# Mutations in a minibinder against a DUF6950 domain-containing protein

The target was a DUF6950 domain-containing protein from Rhodobacterales.

Target sequence: MVSLRAFTARTALEPFAFGRSDCALWCADAVQACVGFDPAADFRGTYSDWQGCRALVMRAGGLLNLIAPRMIDPRLRPLGRDGVAVLRAEARTLCGVILDGDALVKTDTGLRRIEAPQIVAGWSW

Starting minibinder: QLTYAQMDYFFAQFRKEAKKMEEQMKGHSKEEQEKAFLQLVDQELEQLKQQAGMTDEEFDDYFPF

Predicted structure:
């Protein structure tokens, strides 16, 4: 089993790309590496740019509605100090990896750290 | 600048409009339904951008995140 901290260190410099590694898909990669299932299996690679990403989110009715129904696995636990989350910060809704209560969010300019984010929904294992 | 409440309201309104469009497009081809949906997305996002007073650059940096 890969630890979340090891995953984030190993993947920290991977480039951002819609549909391959973005804020949602990077978190899905963490779940796949650490838990063993891909919550993004049915939408990974179905879009390749910002326009496709926005259409996916709009069809789902928002980022929370895209992500939360797919976070179904008996290995998941309520969010503790480490995990993944749908969160709100800087007037945006984002997906992030949670380490020691702070978020790391994959952005087009790299990973951004957000202290004490507002958690909308979160999961540990 | 958009708030969390404004975005929640926007998505709730969008869901209503998308359901209306789905009913209107019953019997149409899957291709026609997809085209109509993407046109609705573009229309609704343009309205949101204008209501928020954002430039194209500001809106693209903000949405979908």
């Amino acid at each position: 089993m890969v630890s979340l901290r090891a995953f984030t260190a190993r993947t920290a410099l991977e480039p951002f790309a819609f549909g391959r590694s973005d804020c949602a898909l990077w978190c899905a990669d963490a779940v796949q590496a650490c838990v063993g299932f891909d919550p993004a299996a049915d939408f990974r690679g179905t879009y390749s740019d910002w326009q496709g990403c926005r259409a996916l989110v709009m069809r789902a009715g928002g980022l929370l509605n895209l992500i939360a129904p797919r976070m179904i696995d008996p290995r998941l636990r309520p969010l503790g100090r480490d995990g993944v989350a749908v969160l709100r910060a800087e007037a945006r809704t984002l997906c992030g990896v949670i380490l020691d209560g702070d978020a790391l969010v994959k952005t087009d300019t790299g990973l951004r750290r957000i202290e004490a984010p507002q958690i909308v929904a979160g999961w540990s294992w | 600048q958009l708030t969390y409440a404004q975005m929640d309201y926007f998505f709730a309104q969008f869901r209503k409009e998308a359901k209306k469009m789905e009913e209107q497009m019953k019997g149409h081809s899957k291709e026609e339904q997809e085209k109509a949906f993407l046109q609705l997305v573009d229309q609704e996002l343009e309205q949101l951008k204008q209501q928020a007073g954002m430039t194209d650059e500001e809106f693209d940096d903000y949405f979908p995140f």

All structures and outcomes were computed, and none was confirmed by experiment.

## Phe63Tyr and Phe65Tyr

Mutating Phe63 and Phe65 in the binder's terminal loop to tyrosine gave a poorer predicted binder. Position 63 traded a backbone hydrogen bond to target Trp50 and packing on Met58 for packing on Trp50 alone. Position 65 moved from target Leu94 to Phe18, Cys23, Cys53 and Leu63. These largely nonpolar neighbours may have suited the added hydroxyl poorly.

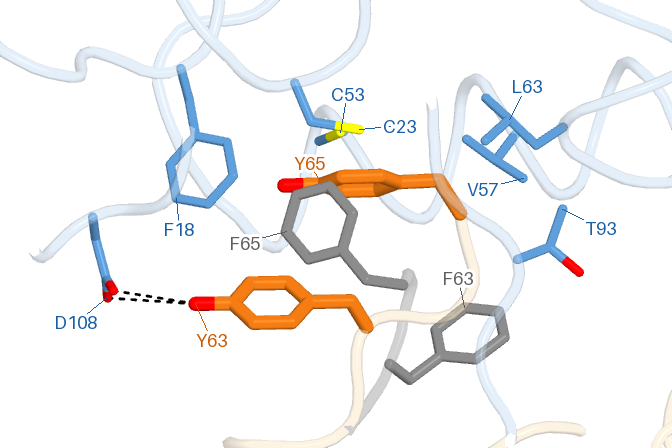
Phe63Tyr and Phe65Tyr near target Phe18, Cys23, Cys53 and Leu63, with old side chains gray, new ones orange and target residues blue. Throughout, dashed lines are the polar contacts of just the one model drawn; some don't hold up in repeat predictions, and the text doesn't count them.

## Phe14Asn

With Phe14Asn in helix 1, the modelled interaction became much weaker. Phe14 had rested on target Met58, and the mutant could not be placed reliably. A small polar amide was probably a poor partner for methionine's nonpolar side chain.

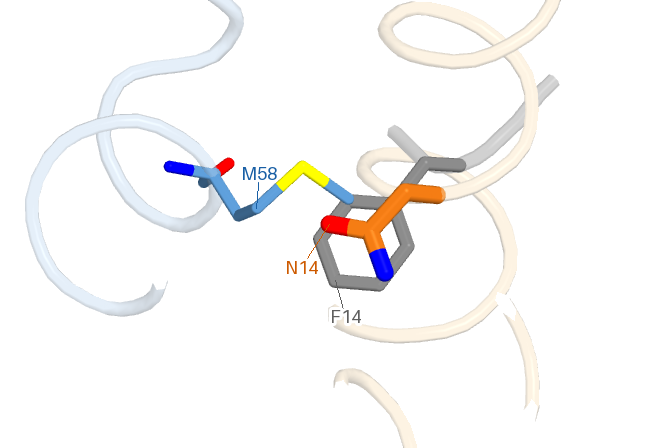
Phe14Asn beside target Met58.

## Tyr4Asn

Tyr4Asn, also in helix 1, was less likely to bind, by the model. Tyrosine had packed against target Arg88, Ala91 and Arg92 and hydrogen-bonded to the backbone of Ala89 and Ala91. Asparagine packed and hydrogen-bonded only with Arg88, apparently too short to span the site.

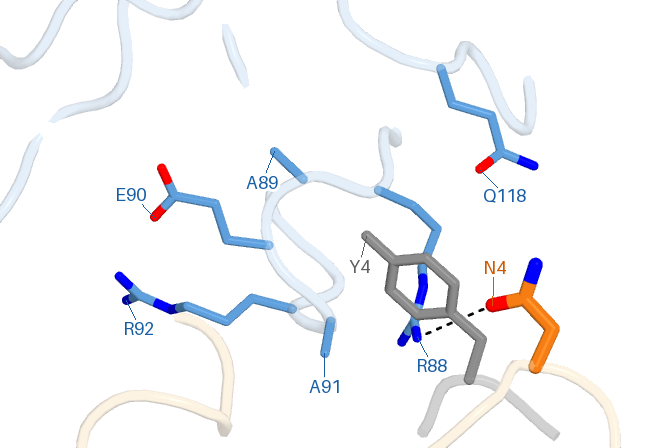
Tyr4Asn with target Arg88, Ala89, Ala91 and Arg92.

## Glu34Asp and Asp42Phe

The helix 2 mutant carrying Glu34Asp and Asp42Phe was a far poorer predicted binder and had no dependable pose. Glu34 had formed a salt bridge with target Arg59, and Asp42 with target Arg54. Shortening one acid and removing the other may have disrupted both pairs, but their effects were not separated.

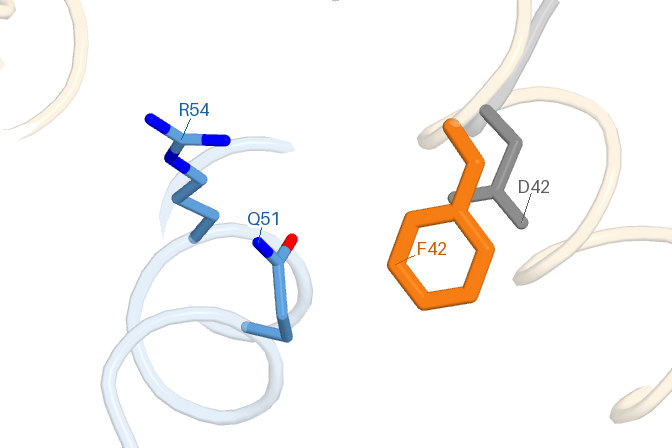
Asp42Phe near target Gln51 and Arg54.

## Phe10Tyr and Phe59Tyr

Phe10Tyr in helix 1, together with Phe59Tyr in helix 3, greatly weakened the modelled interaction. Phe10 had lain against target Met58, whereas Phe59 only grazed target Trp50. The mutant's placement was uncertain. Either new hydroxyl could have disturbed nonpolar packing, at the interface or within the binder.

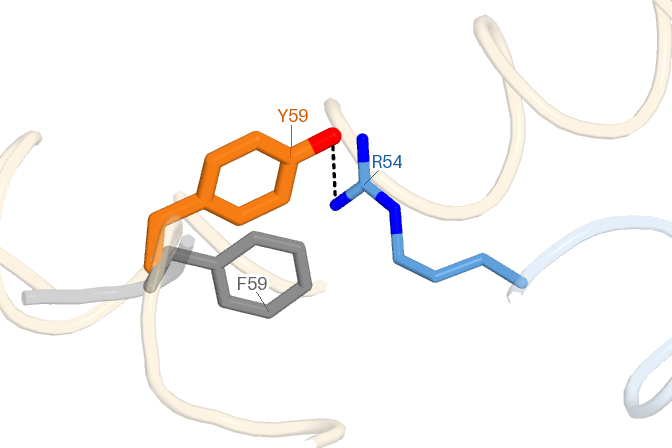
Phe59Tyr near target Arg54.

## Tyr4His and Phe11Ser

By the model, combining Tyr4His with Phe11Ser made binding far less likely, and no reliable complex emerged. Histidine lacked the reach of Tyr4 toward the backbone of target Ala89 and Ala91. Serine removed the helix 1 ring that had covered target Met58, Gly61 and Gly62. Either loss could have contributed.

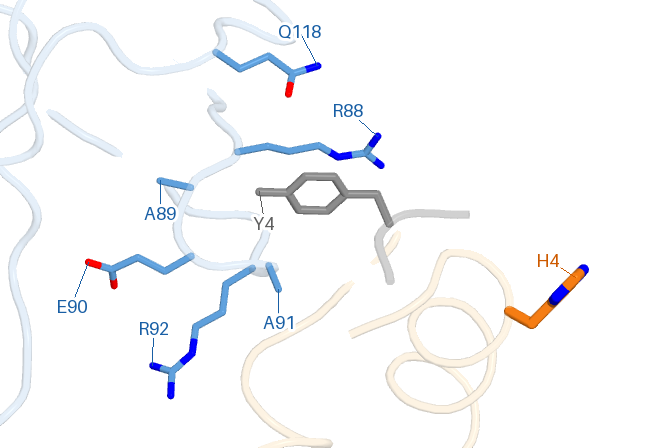
Tyr4His, overlaid on the earlier pose, with target Arg88, Ala89, Ala91 and Arg92.

## Tyr62Gln

Tyr62Gln in helix 3 produced a better predicted binder and replaced the starting sequence as the best design so far. Glutamine kept the hydrogen bond to the backbone of target Ala91, but packed on Ala91 instead of Arg92. The binder's Gln1 also gained contact with Ala91. A slimmer, flexible side chain may have supplied the bond with less crowding.

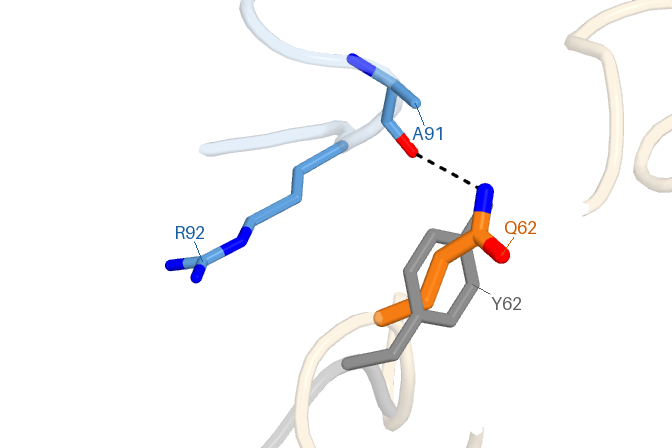
Tyr62Gln beside target Ala91 and Arg92.

## Val41Met and Asp60Asn

The modelled interaction grew stronger with Val41Met and Asp60Asn, and both were carried forward. In helix 2, valine had touched only target Met58, while the longer methionine also reached Ala55. In helix 3, Asn60 stayed against target Trp50 and replaced the aspartate's salt bridge to Arg54 with a hydrogen bond. Binder Phe37 additionally met target Met58, and binder Phe65 met Cys23. Broader nonpolar packing was a plausible cause, although neither mutation was tested alone.

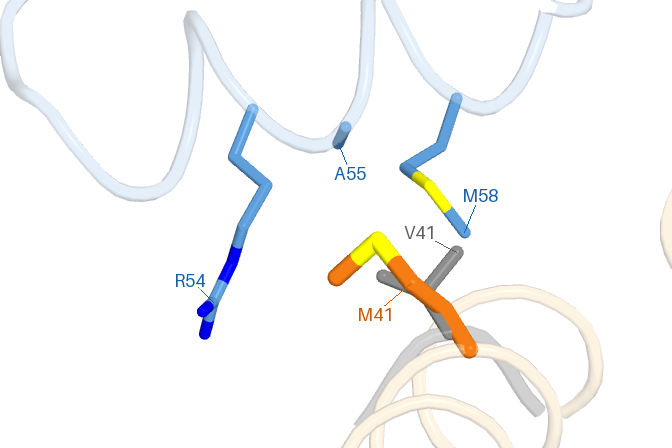
Val41Met with target Arg54, Ala55 and Met58.

## Met41Phe and Phe65Tyr

Relative to the best design so far, Met41Phe with Phe65Tyr was much less likely to bind, by the model, and lacked a credible pose. Met41 had fitted against target Ala55 and Met58, and Phe65 against target Cys23 and Cys53. A rigid ring at 41 or a hydroxyl at 65 may have been hard to accommodate on these nonpolar surfaces.

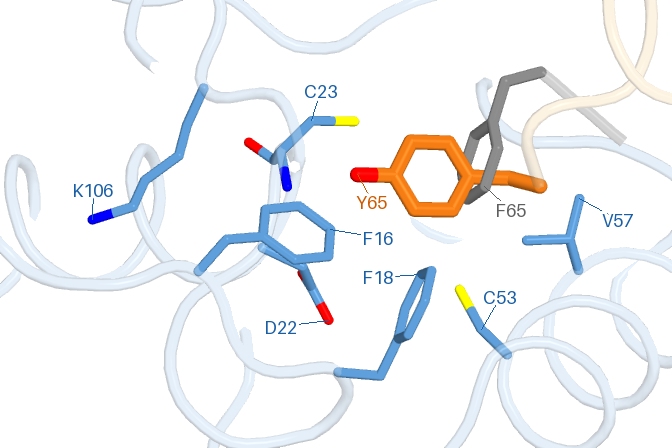
Phe65Tyr, overlaid on the earlier pose, near target Phe18, Cys23, Cys53 and Val57.

## Asp42Glu

Asp42Glu left the modelled interaction essentially unchanged and was not retained. By this stage Asp42 only brushed target Arg54, and glutamate made no lasting contact with the target. Binder Phe65 exchanged target Cys23 for Val57. The original salt bridge at position 42 appeared dispensable in this background.

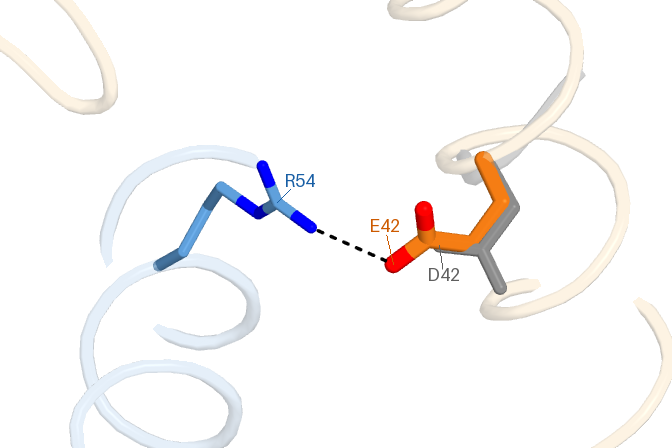
Asp42Glu near target Arg54.

## Tyr4Leu

A far poorer predicted binder resulted from Tyr4Leu. Leucine still packed on target Arg88 and Ala91, but lost the packing on Arg92 and the hydrogen bonds to the backbone of Ala89, Ala91 and Arg92. Binder Pro64 also lost target Arg54 and Val57, while Phe65 gained Val57. Nonpolar bulk alone seemed unable to replace tyrosine's reach and hydrogen bonding.

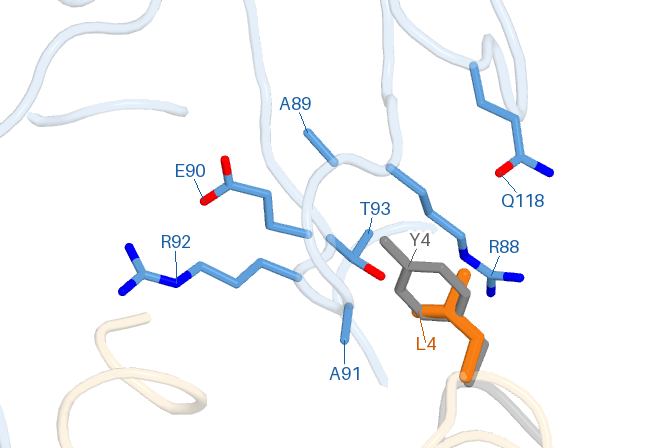
Tyr4Leu with target Arg88, Ala89, Ala91 and Arg92.

## Phe11His and Arg15Lys

The helix 1 pair Phe11His and Arg15Lys was more likely to bind, by the model, and became the best design so far. His11 remained over target Gly61 and Gly62 but gave up Met58. Lys15 touched target Ala60 as well as Gly61, the arginine's only partner. Binder Phe37 lost target Met58, and Phe65 lost Cys23. A polar ring and a slimmer basic side chain may have suited the exposed backbone of this glycine loop, though the contacts did not clearly explain the gain.

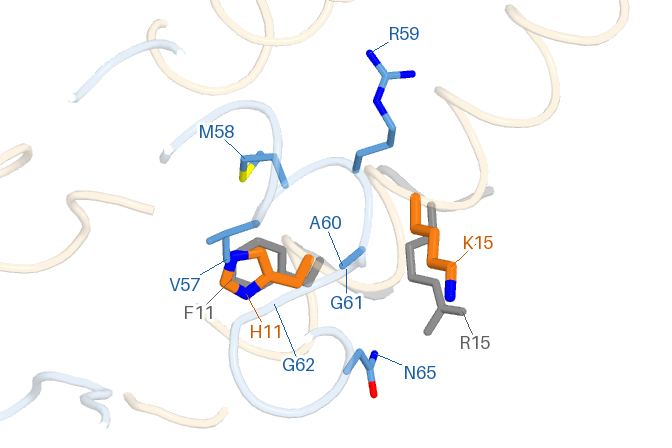
Phe11His and Arg15Lys beside target Met58, Ala60, Gly61 and Gly62.

## Asp8Ser and Phe10Tyr

Asp8Ser with Phe10Tyr made the modelled interaction far weaker and left the binder's position unresolved. Serine removed the helix 1 charge that had paired with target Arg88, and tyrosine added a hydroxyl to a ring that had packed on target Met58. Phe10Tyr had now accompanied a steep decline twice, but never on its own.

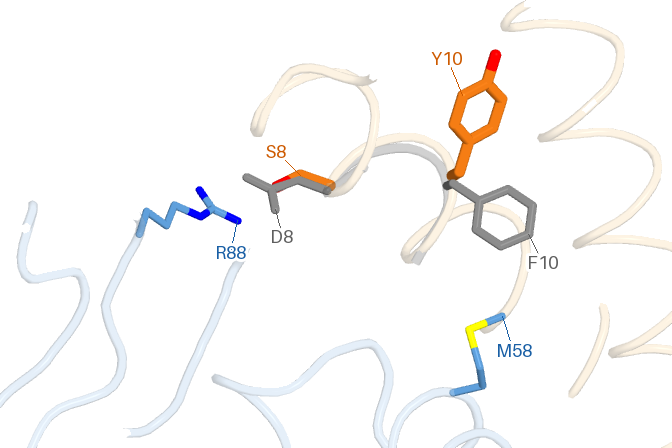
Asp8Ser and Phe10Tyr, overlaid on the earlier pose, with target Met58 and Arg88.

## Phe14Leu and Glu44Arg

Together, Phe14Leu and Glu44Arg yielded a better predicted binder, and both were kept. Leucine preserved the packing on target Met58, suggesting, alongside the asparagine result, that position 14 needed nonpolar character but no ring. Neither residue at position 44, in helix 2, contacted the target steadily. Binder His11 regained target Met58, while Tyr4 and Lys15 gained hydrogen bonds to the backbone of target Arg92 and Ala60, respectively. Helix 1 may have settled more closely, but neither mutation could be credited individually.

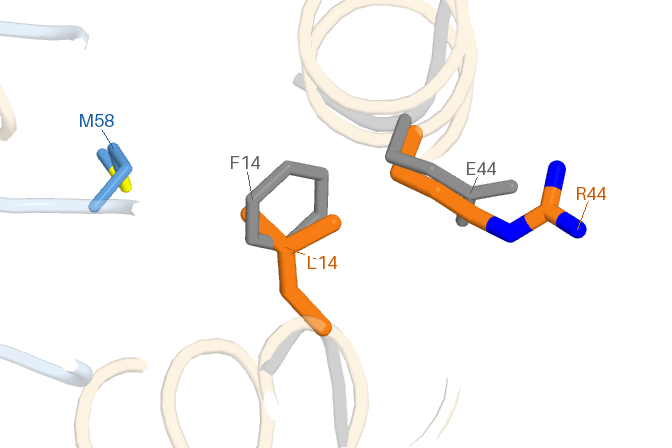
Phe14Leu and Glu44Arg, shown with target Met58.

## Met41Trp

Met41Trp alone was far less likely to bind, by the model, than the best design so far. Methionine had nestled against target Arg54, Ala55 and Met58, whereas the mutant had no trustworthy pose. The large, rigid indole probably did not fit against the target helix, consistent with the earlier mutant containing Phe41.

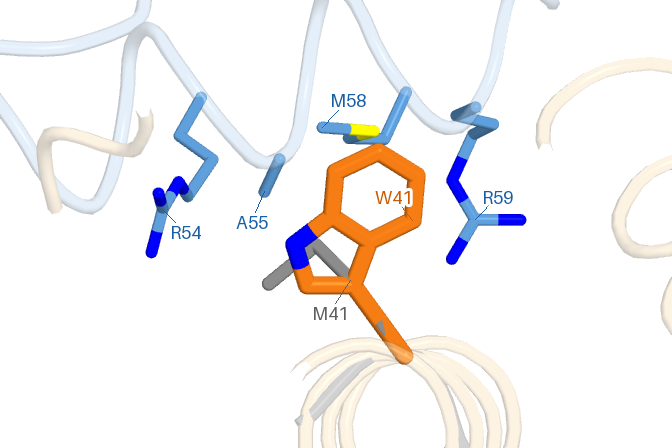
Met41Trp, overlaid on the earlier pose, with target Arg54, Ala55, Met58 and Arg59.

## Glu34Ser and Phe37Leu

The modelled interaction weakened sharply when Glu34Ser was paired with Phe37Leu, and the complex could not be modelled with confidence. Serine could not maintain the salt bridge to target Arg59. Leucine offered less surface than the ring that had covered target Ala55, Met58 and Arg59. Both mutations may therefore have loosened the hold of helix 2 on the same arginine.

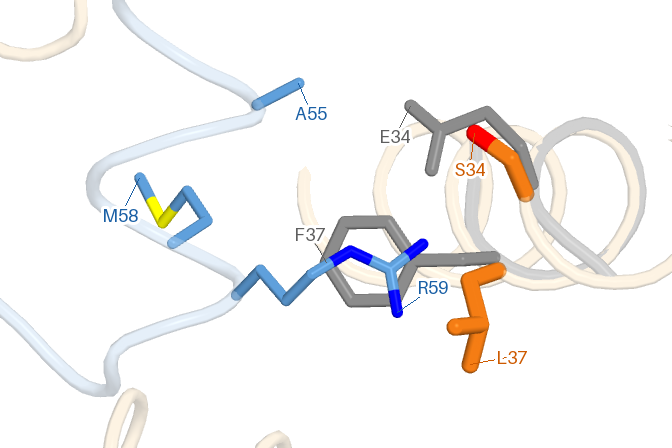
Glu34Ser and Phe37Leu, overlaid on the earlier pose, with target Ala55, Met58 and Arg59.

## Tyr4Phe and Pro64Arg

The mutant with Tyr4Phe and Pro64Arg was a poorer predicted binder. Phe4 retained the packing on target Arg88, Ala91 and Arg92 but, lacking the hydroxyl, made no hydrogen bonds there. In the terminal loop, Arg64 still packed on target Trp50, but exchanged proline's backbone hydrogen bonds with Trp50 and Arg54 for one with Arg92 and a salt bridge to Asp108.

Binder Gln1 gained target Ala91, while Lys15 lost Gly61, Met41 lost Arg54 and Asp61 lost its salt bridge to Arg92. The new contacts apparently did not offset the losses.

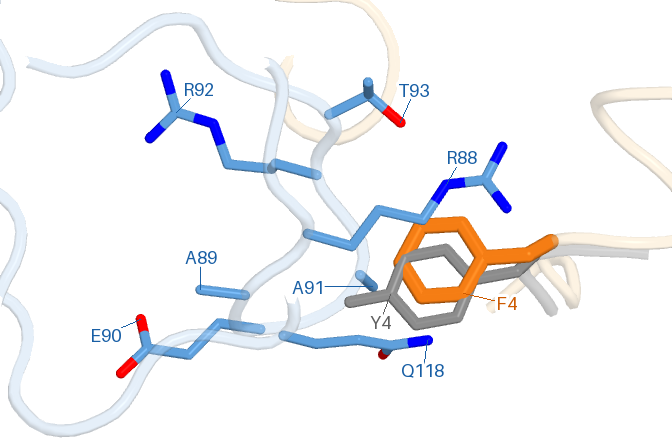
Tyr4Phe with target Arg88, Ala89, Ala91 and Arg92.

## Met41Asp and Asp61Trp

Binding became much less likely, by the model, with Met41Asp and Asp61Trp, and no convincing pose was found. Aspartate put a short, charged group where methionine had packed on target Arg54, Ala55 and Met58. In helix 3, Asp61 had held target Arg92 through a salt bridge and a backbone hydrogen bond, and tryptophan removed its charge. Either mismatch could have been responsible.

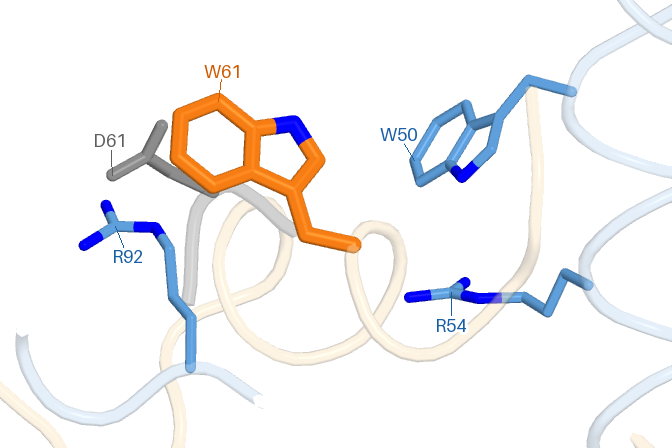
Asp61Trp, overlaid on the earlier pose, near target Trp50, Arg54 and Arg92.

## Asn60Phe and Asp61Ser

Asn60Phe and Asp61Ser weakened the modelled interaction. Phe60 packed on target Trp50 and Arg54 but lost asparagine's hydrogen bond to Arg54. Ser61 kept the backbone hydrogen bond to target Arg92 without the salt bridge. Binder Phe63 also lost its backbone hydrogen bond to Arg54. Extra packing seemed a poor substitute for polar contacts with these arginines.

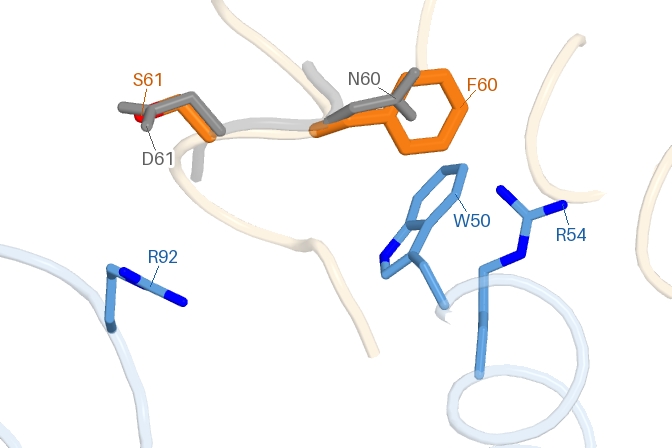
Asn60Phe and Asp61Ser with target Trp50, Arg54 and Arg92.

## The final design and what the predictions favored

The best design overall carried Phe11His, Phe14Leu, Arg15Lys, Val41Met, Glu44Arg, Asp60Asn and Tyr62Gln. It was a far better predicted binder than the starting sequence, with a confidently modelled interface.

Final sequence: QLTYAQMDYFHAQLKKEAKKMEEQMKGHSKEEQEKAFLQLMDQRLEQLKQQAGMTDEEFNDQFPF

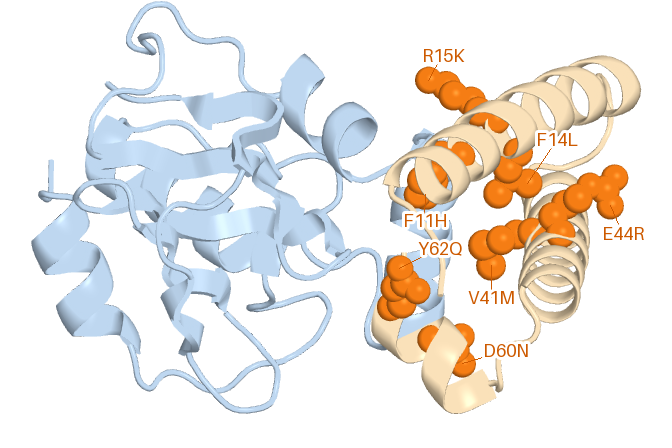
The final complex, with the target pale blue, the binder pale orange and the mutated side chains as orange spheres.

The predictions favored a largely nonpolar cluster around target Met58, formed by binder Phe10, Leu14, Phe37, Met41, Leu45 and Phe63. Position 14 needed a nonpolar side chain, and position 41 did best with flexible methionine. Nearby, His11 and Lys15 suited target Ala60 to Gly62, and Phe65 lay against target Cys53, Arg54, Val57 and Leu63.

At target Arg88 to Arg92, the model favored side chains able to hydrogen-bond to the backbone: tyrosine at binder position 4, where every mutant tried fared worse, and glutamine at 62. Binder Asp8, Glu34 and Asp61 paired with target Arg88, Arg59 and Arg92, respectively, while Asn60 and the terminal loop's backbone engaged Trp50 and Arg54.

The clearest things to avoid, by the model, were asparagine or leucine at position 4, asparagine at 14 and tryptophan at 41. On evidence from paired mutations only, the predictions also disfavored phenylalanine or aspartate at 41, tyrosine at 10 or 65, and shortening or removing the acids at 8, 34 and 61.